Target, a PadR family transcriptional regulator from Streptomyces scopuliridis: MREFQRGAVRLHILHYAAEEEIHGAWMTEELARHGCQISPGTVYPALHRLEADGLLVSEQQVVDGRSRRGCKATEAGKQALAEDRRASKELAREVLGNDAP

Starting design, a 93-residue minibinder: SEESLRNARRLIEELAEGAKELDYDLEELVEMSLKQLERIAESVEDLKHFLNIVEEFIEKYENAEKKDKAREKALFVLRRLKELLERRIRELQ

The two are predicted to dock like this:
């Protein structure tokens, strides 16, 4: 279960970061709104690992005296997202079968 | 409820573990963790139970054999969360 959630968190982060700048706080709230019980203690390290891997870039921002980190996908991150989507599709096809209409 | 306590324990454990992997954003991590604990809590009594869980984790890390930077980061976030929970409980009583 937790390994699957970590993979899902990576995919979600890249999905949103490829379209616009995101923040850890925003991502945590967004996942909670969709019924994903993913803690800040899981989201923030995932963001940092993706940046260390060159898939995100980040910039520290100060909003109302609070530190907030905005993240955006790199071109490598967009490629990783595309590969992750393709792999997930291949697995789903094998597990669920080919139910052609 | 017992499900709420299980969820809070998981969140607190993940806070401490996640902190070990960060060099920055520790305060934001604590703030967001408190926000989720408050969402889980159904009463002030739940917050008091969550505080007890935080204190359990603090003791665990204080007694850890390896005295390294990761341990100190885990203690930092746990102690900050404890302070915030104590303040919140006082505000609600």
């Amino acid at each position: 279960m937790r390994e699957f959630q970590r993979g899902a968190v990576r995919l979600h982060i890249l999905h949103y970061a490829a379209e616009e700048e995101i923040h850890g706080a925003w991502m945590t709230e967004e996942l909670a709104r969709h019924g994903c019980q993913i803690s800040p203690g899981t989201v923030y390290p995932a963001l940092h690992r993706l940046e260390a891997d060159g898939l995100l870039v980040s910039e520290q921002q100060v909003v109302d005296g609070r530190s907030r980190r905005g993240c955006k996908a790199t071109e490598a991150g967009k490629q990783a997202l595309a590969e992750d989507r393709r792999a997930s599709k291949e697995l789903a096809r094998e597990v669920l079968g080919n139910d052609a209409p | 409820s017992e499900e709420s306590l299980r969820n809070a324990r998981r969140l607190i454990e993940e806070l401490a573990e996640g902190a070990k992997e960060l060099d920055y954003d520790l305060e934001e991590l604590v703030e967001m963790s408190l926000k989720q604990l408050e969402r889980i809590a159904e009463s002030v009594e739940d917050l008091k139970h969550f505080l007890n869980i935080v204190e359990e984790f603090i003791e665990k890390y204080e007694n850890a054999e390896k005295k390294d930077k990761a341990r100190e980061k885990a203690l930092f976030v746990l102690r900050r969360l404890k302070e915030l929970l104590e303040r919140r409980i006082r505000e609600l009583q």

The site spanned a helical face of the target around Ala25, Pro40, Tyr44 and His48, a loop containing Ser39, and a strand carrying Arg66, Ser67, Arg68 and Arg69. The binder faced it with its first two helices and their connecting loop.

All structures and binding effects here were computed, and none was tested experimentally. Every substitution was in the binder, and each variant was built on and compared with the best design so far, called the reference.

## Variant 1: L15I, M32Y

Binder Leu15, in helix 1, grazed target Gly41, while Met32, in helix 2, lay against target Ala25, Pro40 and Tyr44. Relative to the reference, the pair seemed to strongly disfavor the modeled complex. Ile15 remained peripheral. Tyr32 reached target Thr28 and Glu29 but lost Tyr44, and binder Glu14 lost its hydrogen bond to target Thr42. The ring may have been too bulky, though neither substitution was isolated.

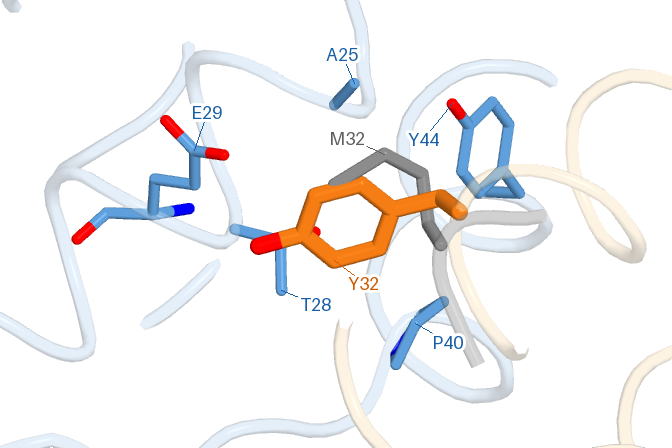
M32Y near target Ala25, Thr28, Glu29, Pro40 and Tyr44, with the old side chain gray, the new one orange and target residues blue. Here and below, any dashes link polar atoms that lie close in one sampled model; the text counts only contacts that most of the models share.

## Variant 2: L11K, E31D, S33P

Binder Leu11 and Ser33 brushed target Ser39 and Pro40, respectively, and Glu31 formed a salt bridge with target Arg68. For this binder, the substitutions were predicted to hinder binding severely. No reliable bound arrangement emerged. Proline within helix 2 was a plausible cause, since it cannot donate a helical backbone hydrogen bond.

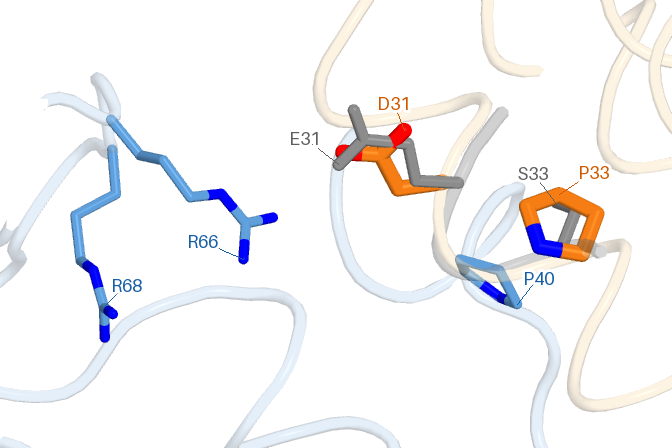
E31D and S33P with target Pro40, Arg66 and Arg68.

## Variant 3: E28T, L29E

In binder helix 2, Glu28 hydrogen-bonded to target Tyr44 and rested against Arg68, while Leu29 touched target Pro40. This variant's computed binding was far weaker than the reference's, and its placement was uncertain. Removing an acid beside an arginine and putting one against a nonpolar proline could both have been costly.

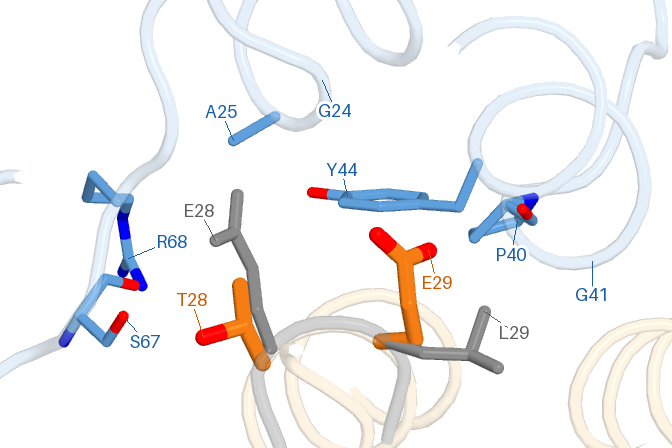
E28T and L29E, laid onto the earlier design's pose, near target Pro40, Tyr44 and Arg68.

## Variant 4: L11F, E28V

Binder Leu11 sat at the edge of target Ser39, and Glu28 engaged target Tyr44 and Arg68. The prediction was weakened binding. Phe11 settled against target Gln37 and Ser39. Val28 still touched target Tyr44 but could not hydrogen-bond to it, and binder Glu31 lost its salt bridge to target Arg68. The polar losses may have outweighed the added packing.

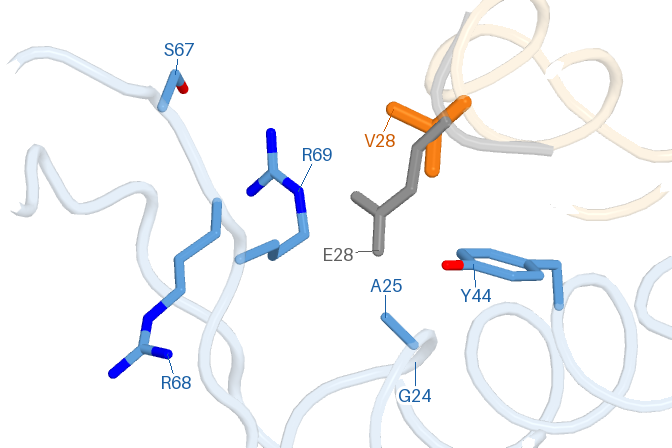
E28V near target Tyr44, Arg68 and Arg69.

## Variant 5: E28D, L29Y

Binder Glu28 again started against target Tyr44 and Arg68, with Leu29 on target Pro40. The pair seemed to leave predicted complex formation about unchanged. Asp28 kept the hydrogen bond to target Tyr44 and formed a salt bridge with Arg68, while Tyr29 spread over target Pro40, Gly41 and Tyr44. Lost hydrogen bonds from binder Glu14 to target Thr42 and binder Asp25 to target His48 may have offset those gains. The starting design remained the reference.

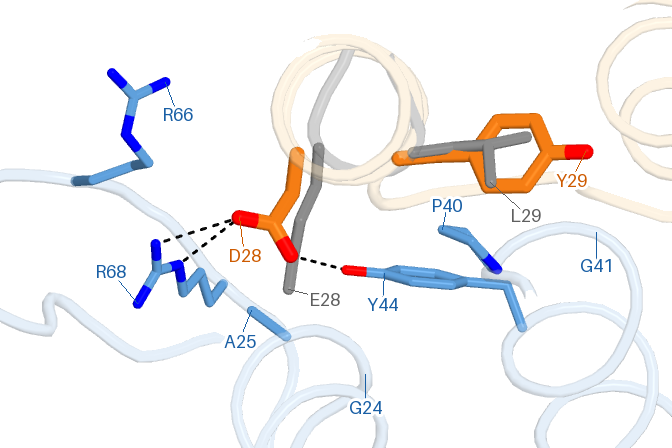
E28D and L29Y with target Pro40, Gly41, Tyr44 and Arg68.

## Variant 6: E14T, Y24I, D25Y

Binder Glu14 made polar contacts with target Arg2, Ser39 and Thr42. In the binder's loop, Tyr24 and Asp25 both touched target His48 and Arg69, with Tyr24 also hydrogen-bonding to target Glu51. The combination was predicted to be roughly binding-neutral. Thr14 touched target Gly41, Ile24 retained Arg69, and Tyr25 covered target Tyr44, Leu47, His48 and Arg69. New packing apparently compensated for lost polar contacts, but the variant was not kept.

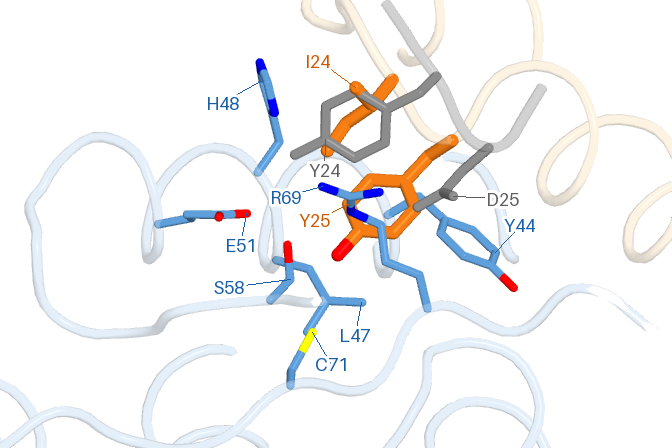
D25Y and Y24I near target Tyr44, Leu47, His48, Glu51 and Arg69.

## Variant 7: L26D, E28D, L29Y

Leu26, in the binder's loop, had no lasting target contact, while Glu28 touched target Tyr44 and Arg68 and Leu29 touched target Pro40. This variant's modeled binding was stronger, and it became the reference. Asp26 met target Tyr44 and hydrogen-bonded to His48, while Asp28 and Tyr29 both engaged target Tyr44. Only L26D separated this from variant 5, so it made the difference in this background, probably by placing an acid near a basic surface.

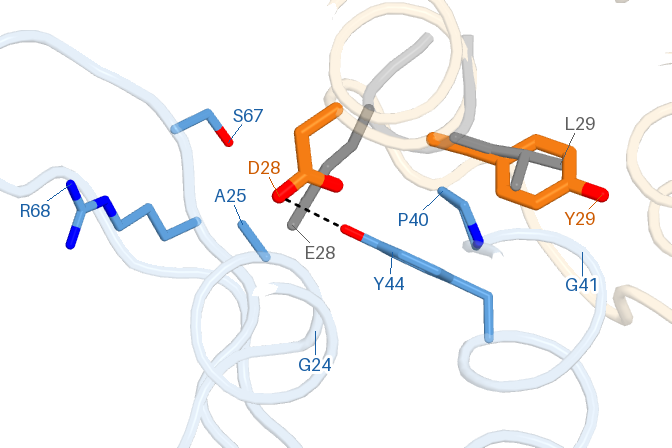
E28D and L29Y near target Ala25, Pro40, Gly41, Tyr44 and Arg68.

## Variant 8: E14I, D23N, K35D

Binder Glu14 hydrogen-bonded to target Ser39, the backbone of Asp23 bonded to target His48, and Lys35 paired with target Glu29. The predicted result was much weaker binding, with no dependable pose. Ile14 could not offer a side-chain hydrogen bond and Asp35 might have repelled target Glu29, but the causes could not be separated.

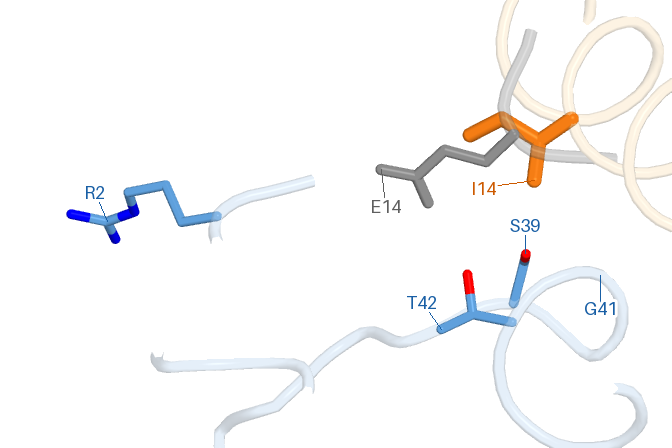
E14I with target Arg2, Ser39, Gly41 and Thr42.

## Variant 9: D23N, E27I

Binder Asp23 held target His48 through its backbone, and Glu27, early in helix 2, skimmed target Ser67. Relative to the reference, these substitutions appeared to strongly disfavor the computed complex. Ile27 rested on target Ser67, but Asn23 lost the hydrogen bond, and binder Leu22 and Tyr24 both left target His48. Removing negative charge near the target's arginines may have shifted the loop.

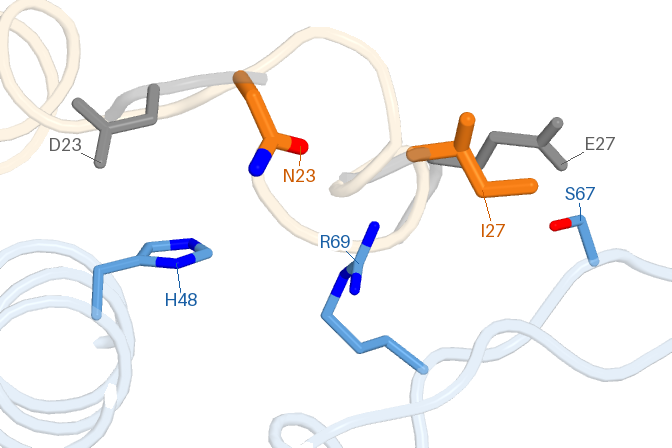
D23N and E27I near target His48, Ser67 and Arg69, with the old binder laid onto the new pose.

## Variant 10: L15F, Y29R

Binder Leu15 lay just within reach of target Gly41, and Tyr29 covered target Pro40, Gly41 and Tyr44. The pair was expected to hinder binding greatly, and the model gave no trustworthy placement. Arginine probably suited this uncharged patch poorly, although Phe15 could also have crowded the interface.

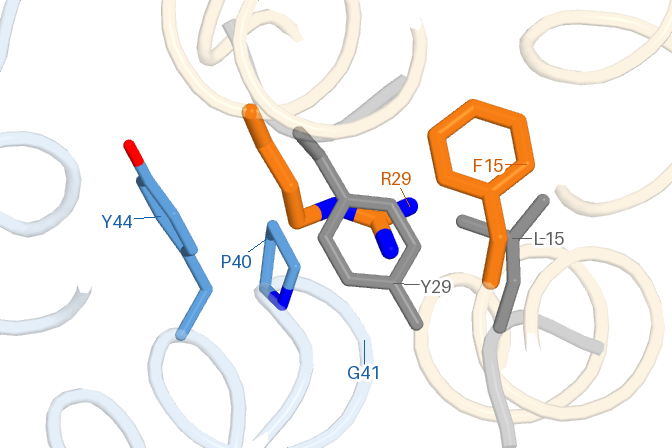
Y29R and L15F with target Pro40, Gly41 and Tyr44.

## Variant 11: E27D, S33T

Binder Glu27 and Ser33 made only glancing contact with target Ser67 and Pro40, respectively. Predicted binding was stronger than the reference's, and both substitutions were carried forward. Asp27 lay against target Ser67 and hydrogen-bonded to its backbone, including a backbone-to-backbone bond, while binder Asp26 moved from target His48 to Arg68. Thr33 stayed marginal. The shorter acid may have allowed a closer approach to the strand, but it was not tried alone.

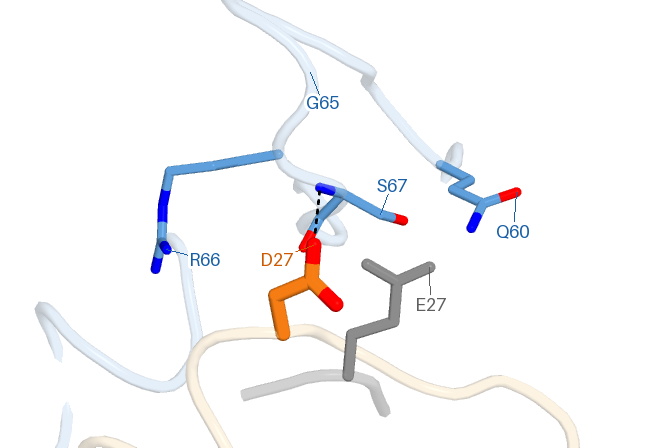
E27D with target Gln60, Gly65, Arg66 and Ser67.

## Variant 12: L22V, R39Y

Leu22, in the binder's loop, nestled against target Tyr44 and His48, and Arg39, in helix 2, formed a salt bridge with target Glu29. The calculation indicated weakened binding. Val22 touched target Pro45 and His48 but no longer Tyr44, and Tyr39 merely brushed target Gln37. Binder Lys35 paired with target Glu29 instead, apparently without making up for the losses.

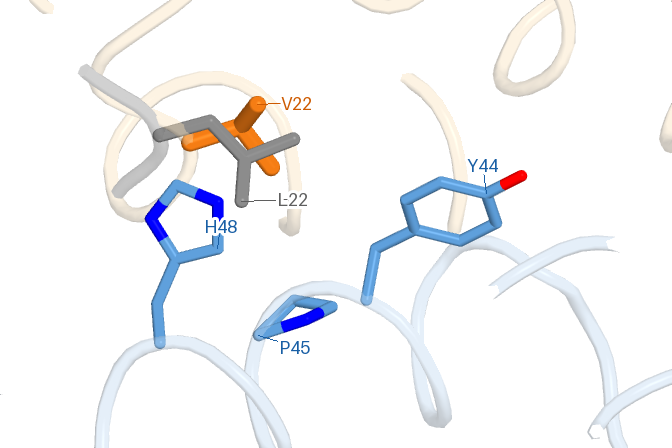
L22V with target Tyr44, Pro45 and His48.

## Variant 13: Y24K, D26M

Binder Tyr24 leaned on target Arg69, while Asp26 touched target Tyr44 and Arg68 and hydrogen-bonded to the Arg69 backbone. The pair seemed to heavily disfavor complex formation in the model. Lys24 gained a salt bridge with target Glu51 but sat near the like charge of Arg69. Met26 made no stable contact, and binder Asp27 lost its bonds to the target Ser67 backbone. A less acidic loop likely matched the strand poorly.

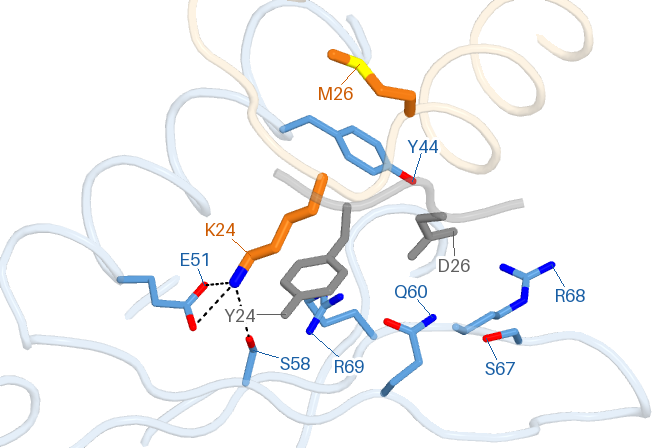
Y24K and D26M near target Tyr44, Glu51, Ser67, Arg68 and Arg69.

## Variant 14: D23K, D28E

Binder Asp23 now only grazed target His48, and Asp28 touched target Ala25 and formed salt bridges with Arg66 and Arg68. For this binder, the substitutions were predicted to hinder binding sharply. Lys23 engaged target His48, and Glu28 bonded to target Tyr44 and Arg68 but not Arg66. Binder Asp26 lost its hold on target Arg68 and Arg69. Either the charge reversal or the longer acid could have displaced the loop.

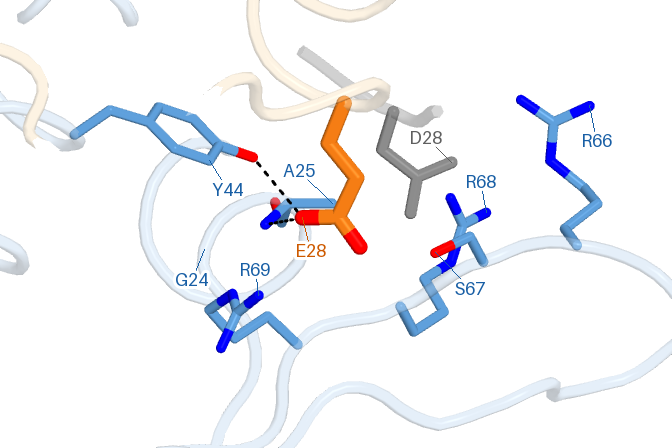
D28E with target Ala25, Tyr44, Arg66, Arg68 and Arg69.

## Variant 15: M32A, I40Q

Binder Met32 lay across target Ala25, Thr28, Glu29 and Pro40, while Ile40, further along helix 2, had no persistent target contact. This variant's computed binding was stronger, making it the reference. Ala32 kept target Ala25 and Pro40, and Gln40 stayed off the interface. Binder Asp26 left target Tyr44 and gained hydrogen bonds to Gln60 and Ser67. Less bulk at 32 may have let the binder settle toward the strand, though an indirect effect of Gln40 remained possible.

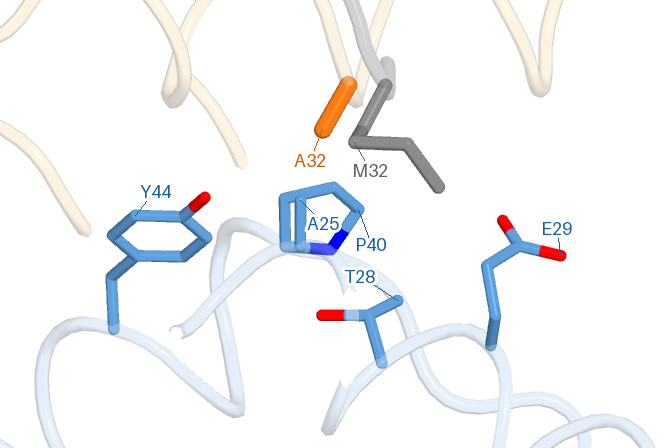
M32A with target Ala25, Thr28, Glu29, Pro40 and Tyr44.

## Variant 16: E14Q, E31G, Q36R

Binder Glu14 hydrogen-bonded to target Ser39, Glu31 paired with target Arg66, and Gln36 bonded to the backbone of target Ile38. The prediction was weaker binding than the reference's. Gln14 and Arg36 preserved their hydrogen bonds, and Arg36 added a salt bridge with target Glu29. However, Gly31 lost target Arg66, and binder Asp26 lost its bonds to target Gln60 and Ser67. Glycine may also have loosened helix 2.

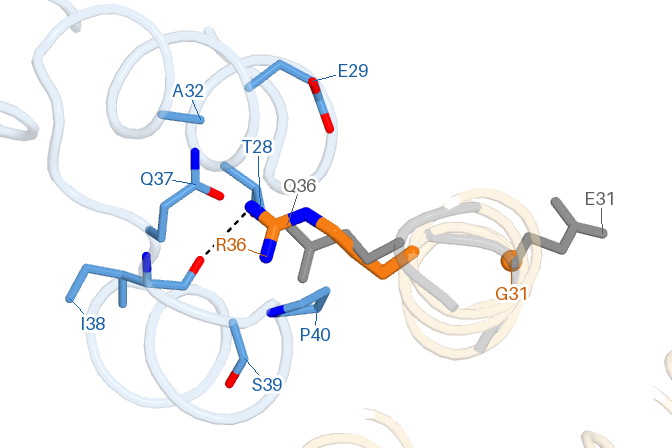
Q36R and E31G near target Glu29, Ile38, Ser39 and Pro40.

## The resulting design

Variant 15 was the best overall, with a confidently modeled interface and far stronger predicted binding than the start. It carried L26D, E27D, E28D, L29Y, M32A, S33T and I40Q.

Final sequence: SEESLRNARRLIEELAEGAKELDYDDDDYVEATLKQLERQAESVEDLKHFLNIVEEFIEKYENAEKKDKAREKALFVLRRLKELLERRIRELQ

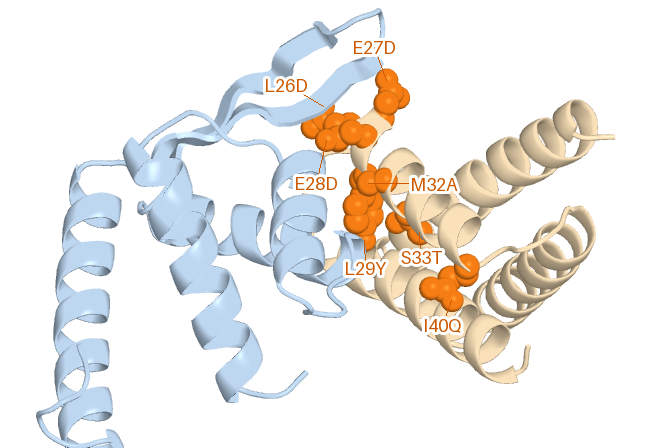
The whole final complex, with the target pale blue, the binder pale orange and side chains that differ from the start as orange spheres.

## What this target wants

The predictions favored short acids where the binder's loop entered helix 2. Binder Asp26 engaged target Gln60, Ser67 and Arg69, Asp27 held target Arg66 and Ser67, and Asp28 linked target Tyr44 to the strand. Binder Glu31 added a salt bridge to target Arg66.

On the helical face, they favored binder Tyr29 over target Pro40, Gly41 and Tyr44, a small Ala32 against target Ala25 and Pro40, and Leu22 against target Tyr44 and His48. Binder Tyr24 on target His48 and Arg69, and Arg39 opposite target Glu29, supported the edges.

Predicted binding fell in variants that put lysine in the binder's loop, replaced Asp23, removed an acid from positions 26 to 28 or 31, charged position 29, enlarged position 32, or put proline or glycine in helix 2. Because those substitutions all came in combinations, each is a caution rather than an established rule.